The binder covers a patch of helix and loop near the C-terminus of a DUF4351 domain-containing protein from Streptosporangiales, along with a little of its N-terminal region. This surface mixes exposed hydrophobic side chains with acidic and basic ones.

Target sequence: MASRTYEYKSEFARKYVAEGEARGEARGEARGMAKVILRAMAARGVAVSEEVRERIASCTSIDQLEAWGDRVAFVDSAEELFD

The binder is a nanobody (VHH), numbered sequentially rather than by an antibody scheme.

Starting sequence: EVQLVESGGGLVQPGGSLRLSCAASGRSFSNTGMGWFRQAPGQEREFVALIRGKSGSTDYSDSAKGRFTISRDNAKNTVYLQMNSLKPEDTGVYFCAAAGPGADEGFYWGQGTQVTVSS

Predicted starting complex, target first:
């Protein structure tokens, strides 16, 4: 990557990582990130289907969870996270 | 391919105004959340404003509230940031972002436009 490349992390992604680190487990890190994503949608009153909830809650990819976390404020529906 | 092209940056005195534009191409973004971020030298890229695609609702950082207004023109596939009452602290490169699954960290990014607020 060129020297001007900047790694961006949203305030939501930083919160997810800190929660995982506090638990001291890689699985805890992913679970923490998923939990905050779901809470962020709930706080805005965004409905989350059982399918979407399970898809987010079972995700173990930190990169995928960061991408969803970065987008969660920009969506009107939970399904938009997967577009 | 998706492209986001920012324009409207420049040099302005404190208290001045600028209007940034972000022309999107490669797909329609009328139902997609879009926004603006900025980055000052030596700082992390920070959120400025967003507009959601379906609802059209907006949100702003604390530093932007009351001074900046995000809007969009779906017919032109373009999002705007009206910046009023500019301060030296607003100096930085302003990046347009569009939510989408094909981009790093969940966004497509523009190349940025420089905004400098200085007397």
């Amino acid at each position: 990557m060129a020297s001007r490349t900047y790694e961006y992390k949203s305030e939501f992604a930083r919160k997810y990582v800190a929660e995982g680190e506090a638990r001291g487990e890689a699985r805890g890190e992913a679970r923490g990130m998923a939990k905050v994503i779901l809470r962020a949608m709930a706080a805005r009153g965004v409905a989350v289907s059982e399918e979407v909830r399970e898809r987010i809650a079972s995700c173990t990819s930190i990169d995928q969870l960061e991408a969803w976390g970065d987008r969660v404020a920009f969506v009107d529906s939970a399904e938009e996270l997967f577009d | 391919e998706v492209q986001l092209v920012e324009s409207g940056g420049g040099l302005v005195q404190p208290g001045g105004s600028l209007r940034l534009s972000c022309a999107a191409s490669g797909r329609s973004f009328s139902n997609t959340g879009m926004g603006w971020f900025r980055q000052a030298p030596g700082q992390e890229r920070e959120f400025v404003a967003l507009i959601r695609g379906k609802s059209g609702s907006t949100d702003y950082s604390d530093s932007a509230k009351g001074r900046f207004t995000i809007s969009r023109d779906n017919a032109k596939n373009t999002v705007y940031l009206q910046m009023n009452s500019l301060k030296p602290e607003d100096t930085g490169v302003y990046f347009c972002a569009a939510a989408g699954p094909g981009a790093d960290e969940g966004f497509y990014w523009g190349q940025g436009t420089q905004v400098t607020v200085s007397s």

At the outset, the binder's Phe37, Leu50, Arg52 and Phe107 gather around target Phe74. CDR2 hydrogen-bonds to target Asp76, while CDR3 lies along target Asp70, Arg71 and Asp83. All structures and outcomes here come from computational prediction, and none has been confirmed by experiment. Each variant is compared with the parent sequence, the best design up to that point.

## Variant 1: position 50

The swap p.Leu50Gln scores below the parent sequence and is dropped. In CDR2, Leu50 rests against target Ala73 and Phe74, whereas the glutamine variant has no reliable predicted placement. A polar amide is probably a poor partner for this nonpolar spot.

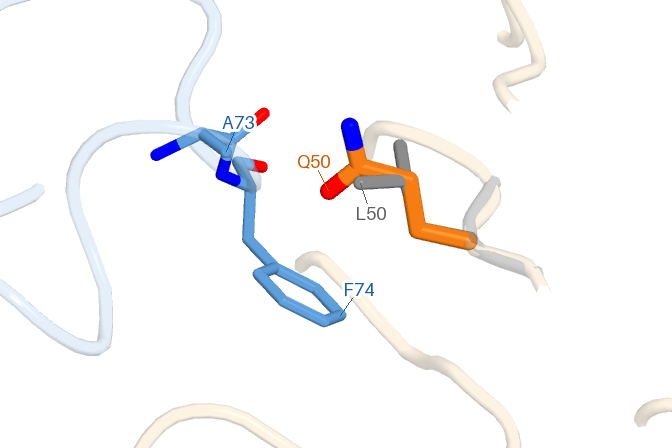
The swap p.Leu50Gln beside target Ala73 and Phe74, with the old side chain gray, the new one orange and target residues blue. Throughout, dashed lines are the polar contacts of just the one model drawn; only those that persist from model to model count as bonds in the text.

## Variant 2: positions 100 and 101

With p.Gly100Val + p.Pro101Gly, the design scores above the parent sequence and replaces it. In CDR3, Gly100 grazes target Arg71 and Asp83, and Val100 grazes only Arg71. Pro101 leans on target Asp83, while Gly101 just brushes that residue and Arg71. These lighter contacts do not explain the gain. Moving the flexible glycine along the loop may allow a better shape, but neither swap can be credited alone.

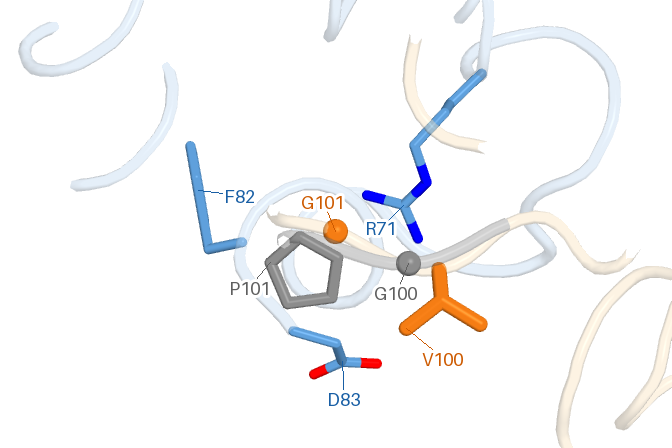
The swaps p.Gly100Val + p.Pro101Gly near target Arg71, Phe82 and Asp83.

## Variant 3: positions 105 and 106

The pair p.Glu105Thr + p.Gly106Ala scores about level with the parent sequence, which stays. Glu105 has no steady partner, and threonine only skims target Ala67. Gly106 lightly touches target Arg71, while alanine settles against Ala67, Asp70 and Arg71. Added contact in CDR3 does not automatically improve the prediction.

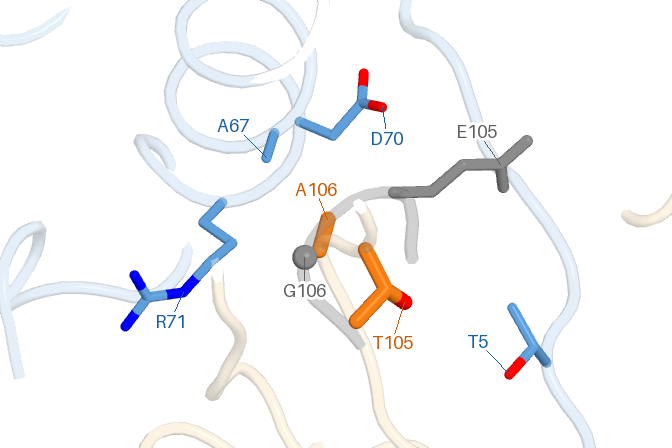
The swaps p.Glu105Thr + p.Gly106Ala near target Ala67, Asp70 and Arg71.

## Variant 4: positions 52 and 106

Combining p.Arg52Met + p.Gly106Leu puts the design far below the parent sequence, and it is discarded. Arg52 in CDR2 lies against target Arg44, Phe74 and Asp76 and hydrogen-bonds to the backbone of Ala73. Methionine relieves the like-charge pairing with target Arg44 but lacks arginine's hydrogen-bond donors, while leucine adds bulk near target Arg71. The complex becomes uncertain, and either swap could be responsible.

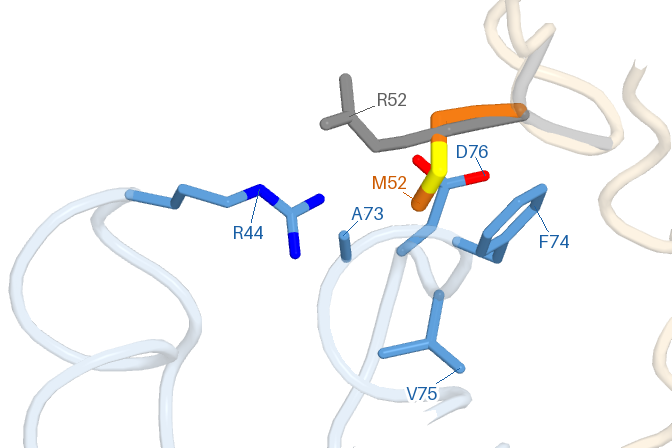
The swap p.Arg52Met among target Arg44, Ala73, Phe74 and Asp76.

## Variant 5: positions 52 and 100

The variant p.Arg52Leu + p.Val100Ala also falls far below the parent sequence and is set aside, with no dependable binding mode. Leucine cannot reproduce arginine's reach or its side-chain hydrogen bonding. Alanine trims a side chain that only grazes target Arg71, although an effect on CDR3 shape remains possible.

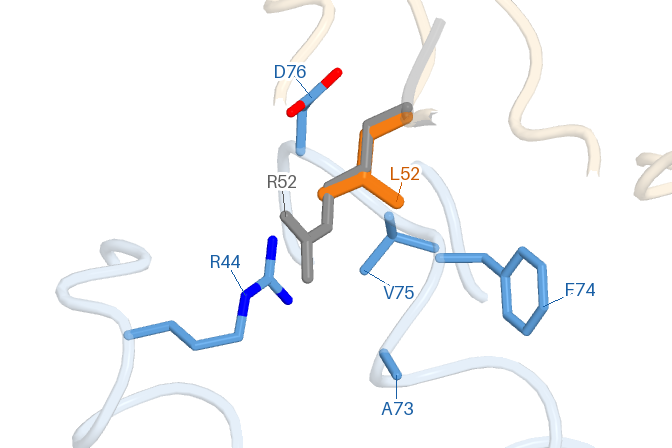
The swap p.Arg52Leu among target Arg44, Ala73, Phe74 and Asp76.

## Variant 6: positions 52 and 105

For p.Arg52Phe + p.Glu105Asp, the score is far below that of the unchanged parent sequence. No convincing complex emerges, even though an aromatic ring could in principle suit target Phe74. The other swap merely shortens an acid with no steady contact. Suspicion therefore falls on the loss of Arg52, though no variant isolates it.

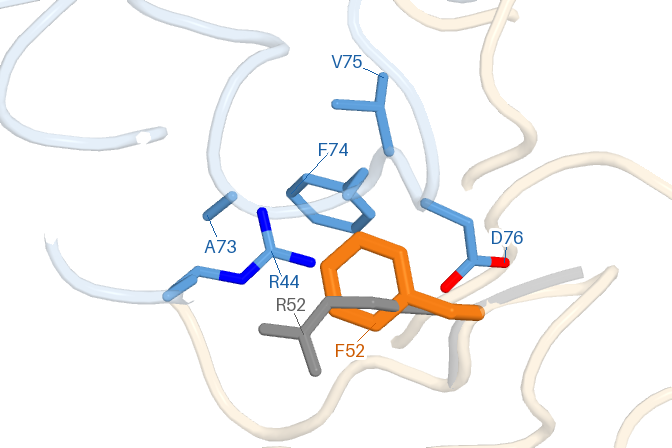
The swap p.Arg52Phe among target Arg44, Ala73, Phe74 and Asp76.

## Variant 7: position 31

The swap p.Asn31Thr scores roughly even with the parent sequence and is not kept. The binder shifts, but both residues make only glancing contact with target Glu80. This edge of CDR1 seems indifferent to the choice between these small polar side chains.

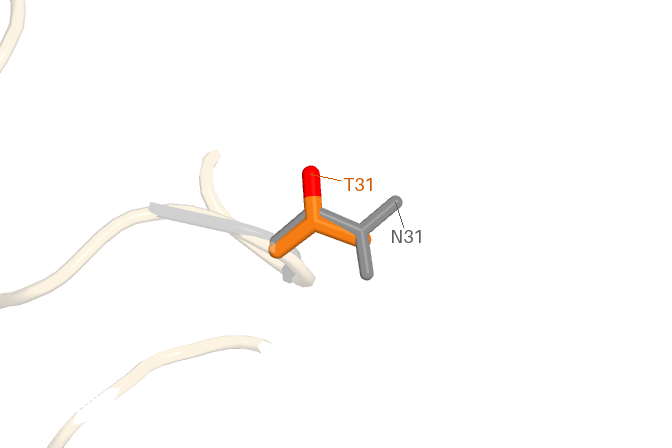
The swap p.Asn31Thr, with no target residue close enough to be drawn.

## Variant 8: positions 33 and 101

Together, p.Gly33Thr + p.Gly101Pro score far below the parent sequence and are rejected. Gly33 in CDR1 skims target Phe74 and Glu80, and Gly101 skims Arg71 and Asp83. With both replaced, the binder has no trustworthy placement. The starting design accommodates Pro101, so crowding by Thr33 is plausible, but proline may also behave differently next to Val100.

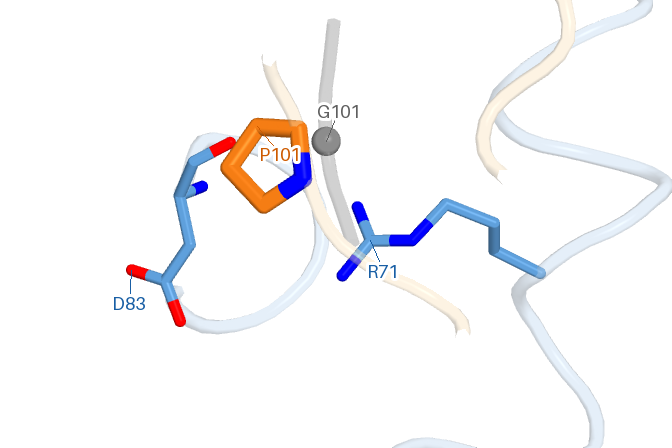
The swap p.Gly101Pro near target Arg71 and Asp83.

## Variant 9: position 33

On its own, p.Gly33Leu lands far below the parent sequence and is not retained. The light contacts of Gly33 with target Phe74 and Glu80 give way to an uncertain complex. As with threonine, there may simply be no room for a side chain here, even a hydrophobic one beside an aromatic ring.

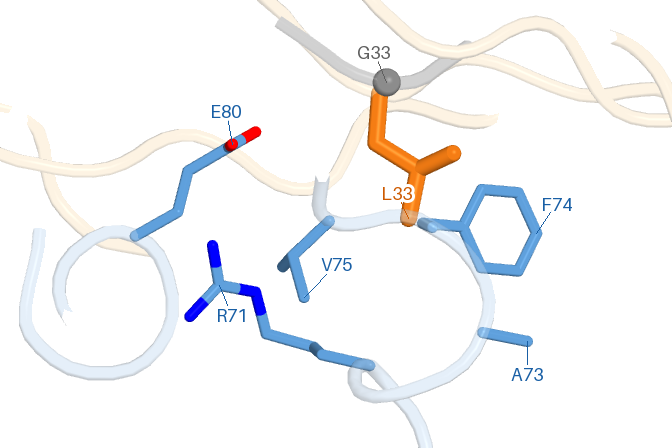
The swap p.Gly33Leu near target Arg71, Phe74 and Glu80.

## Variant 10: positions 50, 52, 55 and 101

The set p.Leu50Ile + p.Arg52Val + p.Ser55Asp + p.Gly101His scores far below the parent sequence, which stands. The prediction settles on no clear arrangement. Ser55 hydrogen-bonds to target Asp76, so aspartate there would bring like charges together. The set also removes Arg52, reshapes the side chain facing target Ala73 and Phe74, and adds bulk near target Arg71. These effects cannot be separated.

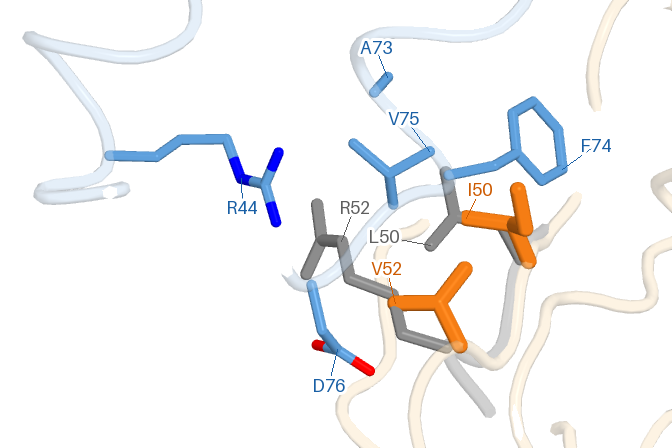
The swaps p.Leu50Ile + p.Arg52Val near target Arg44, Ala73, Phe74 and Asp76.

## Variant 11: position 107

With p.Phe107Leu, the design rises above the parent sequence and is carried forward. Leucine keeps phenylalanine's contacts with target Asp70 and Phe74, but the binder moves. Its Lys54 now meets target Glu80, and its Glu105 rests on target Ala67 and hydrogen-bonds to Gln64. The smaller hydrophobic side chain at the end of CDR3 may let the surrounding loops seat better.

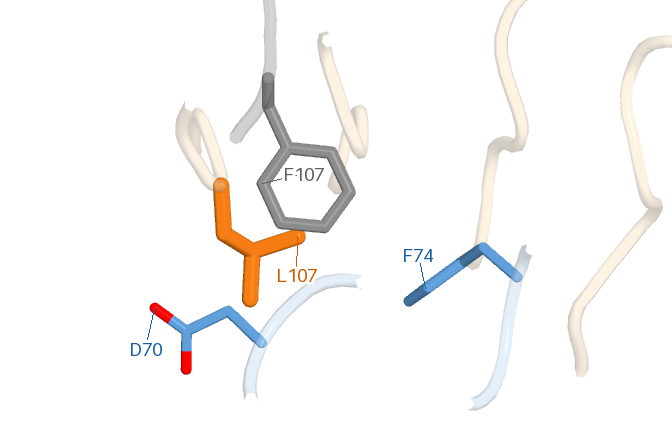
The swap p.Phe107Leu beside target Asp70 and Phe74.

## Variant 12: position 50

The swap p.Leu50Trp ends far below the parent sequence and is dropped. Leucine's fit against target Ala73 and Phe74 is replaced by a poorly defined complex. Tryptophan is probably too large. Taken with the glutamine result, this suggests that both size and nonpolar character matter.

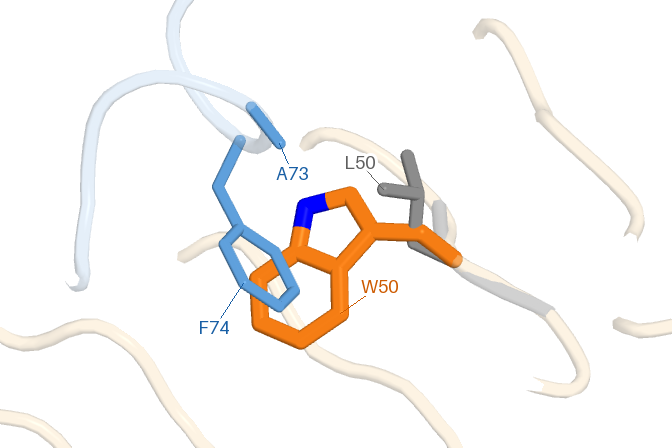
The swap p.Leu50Trp beside target Ala73 and Phe74.

## Variant 13: position 99

Alone, p.Ala99Val scores far below the parent sequence, so alanine stays. Valine keeps this CDR3 position's contacts with target Arg71 and Phe74 and adds Phe12 and Asp70. However, the binder shifts: Phe37 leaves target Phe74, Arg52 no longer rests on target Asp76, and Val100 loses a backbone hydrogen bond to target Arg71. In this loop context, the local gain appears to cost more elsewhere.

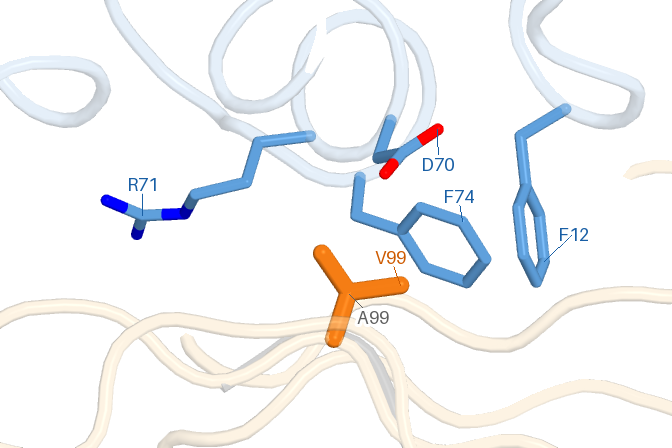
The swap p.Ala99Val among target Phe12, Asp70, Arg71 and Phe74.

## Variant 14: positions 29, 99, 102 and 104

The combination p.Phe29Leu + p.Ala99Val + p.Gly102Arg + p.Asp104Ser scores above the parent sequence and takes its place. Position 29 in CDR1 has no steady contact before or after. This time Val99 keeps to alanine's partners, target Arg71 and Phe74. Gly102's backbone hydrogen bond to target Asp83 gives way to one from the Arg102 backbone to target Arg71. Ser104 brushes target Asp63, Gln64 and Ala67, where aspartate had no steady partner.

As the binder shifts, the Gly101 backbone also bonds to target Arg71, and Ala103 rests on target Phe82 and bonds through its backbone to Asp83. Glu105 loses its contacts with target Gln64, Ala67 and Arg71. Less negative charge in CDR3 may suit the nearby target acids, but no single swap earns the credit. Valine at 99 evidently depends on what accompanies it.

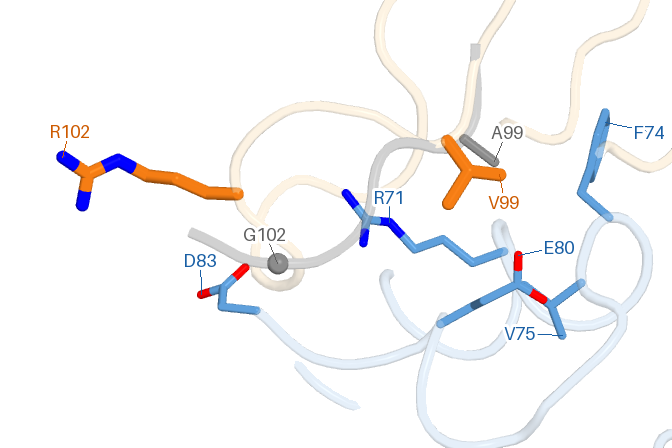
The swaps p.Ala99Val + p.Gly102Arg near target Arg71, Phe74, Glu80 and Asp83.

## Variant 15: positions 35, 53, 55 and 106

The set p.Gly35Ile + p.Gly53Asn + p.Ser55Asn + p.Gly106Ile falls far below the parent sequence and is discarded, with no reliable docking. In the parent sequence, Gly35 skims target Phe74, Gly53 skims target Asp76, Ser55 hydrogen-bonds to that same aspartate, and the Gly106 backbone bonds to target Arg71. Larger side chains could crowd any of these close approaches.

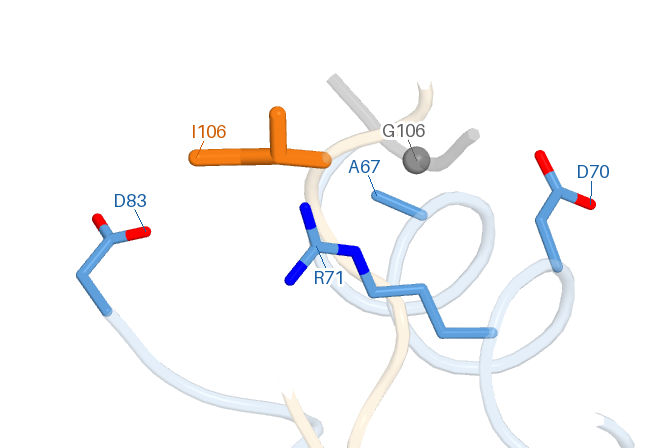
The swap p.Gly106Ile near target Ala67, Asp70, Arg71 and Asp83.

## Variant 16: position 100

Reverting with p.Val100Gly scores far below the parent sequence, so valine remains. Glycine keeps the backbone hydrogen bond to target Arg71, and the Ala103 backbone gains one to target Gln64. Yet Gly101 and Gly106 lose their bonds to Arg71, and Leu107 loses contact with it. Valine probably restrains this glycine-rich loop in a shape that cradles the arginine.

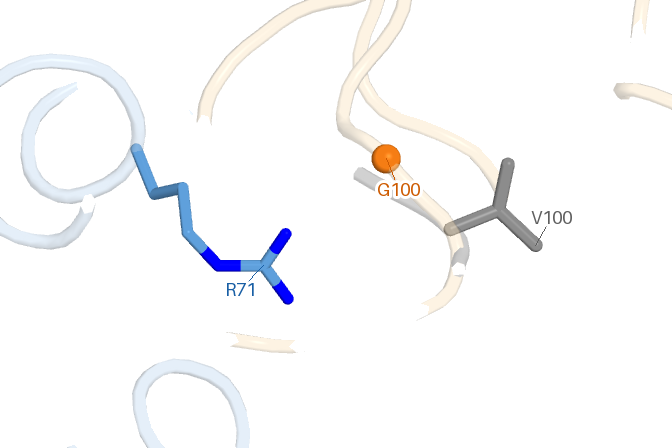
The swap p.Val100Gly beside target Arg71.

## The resulting design

The best design is variant 14, carrying p.Phe29Leu + p.Ala99Val + p.Gly100Val + p.Pro101Gly + p.Gly102Arg + p.Asp104Ser + p.Phe107Leu. It scores far above the start, and its predicted interface is moderately confident.

Final sequence: EVQLVESGGGLVQPGGSLRLSCAASGRSLSNTGMGWFRQAPGQEREFVALIRGKSGSTDYSDSAKGRFTISRDNAKNTVYLQMNSLKPEDTGVYFCAAVVGRASEGLYWGQGTQVTVSS

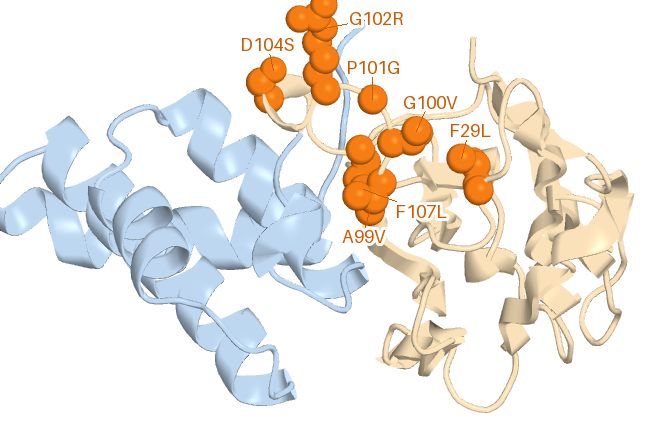
The final complex, with the target pale blue, the binder pale orange and side chains that differ from the start as orange spheres.

The predictions favor a snug enclosure of target Phe74 by binder Phe37, Leu50, Arg52, Val99 and Leu107. Leucine suits positions 50 and 107, while valine at 99 helps form the best design only alongside other swaps. CDR2 does best with Arg52, despite the nearby target Arg44, and with Lys54 and Ser55 hydrogen-bonding to target Asp76. Target Arg71 is held by the backbone of binder positions 100, 101, 102 and 106, so loop shape seems central, with valine at 100 and glycine at 101.

The predictions argue against a polar or oversized residue at 50, added bulk at Gly33, and glycine at 100 in the final loop. Replacing Arg52 or Ser55, or putting a large side chain at 106, also looks risky, though those swaps appear only in combinations.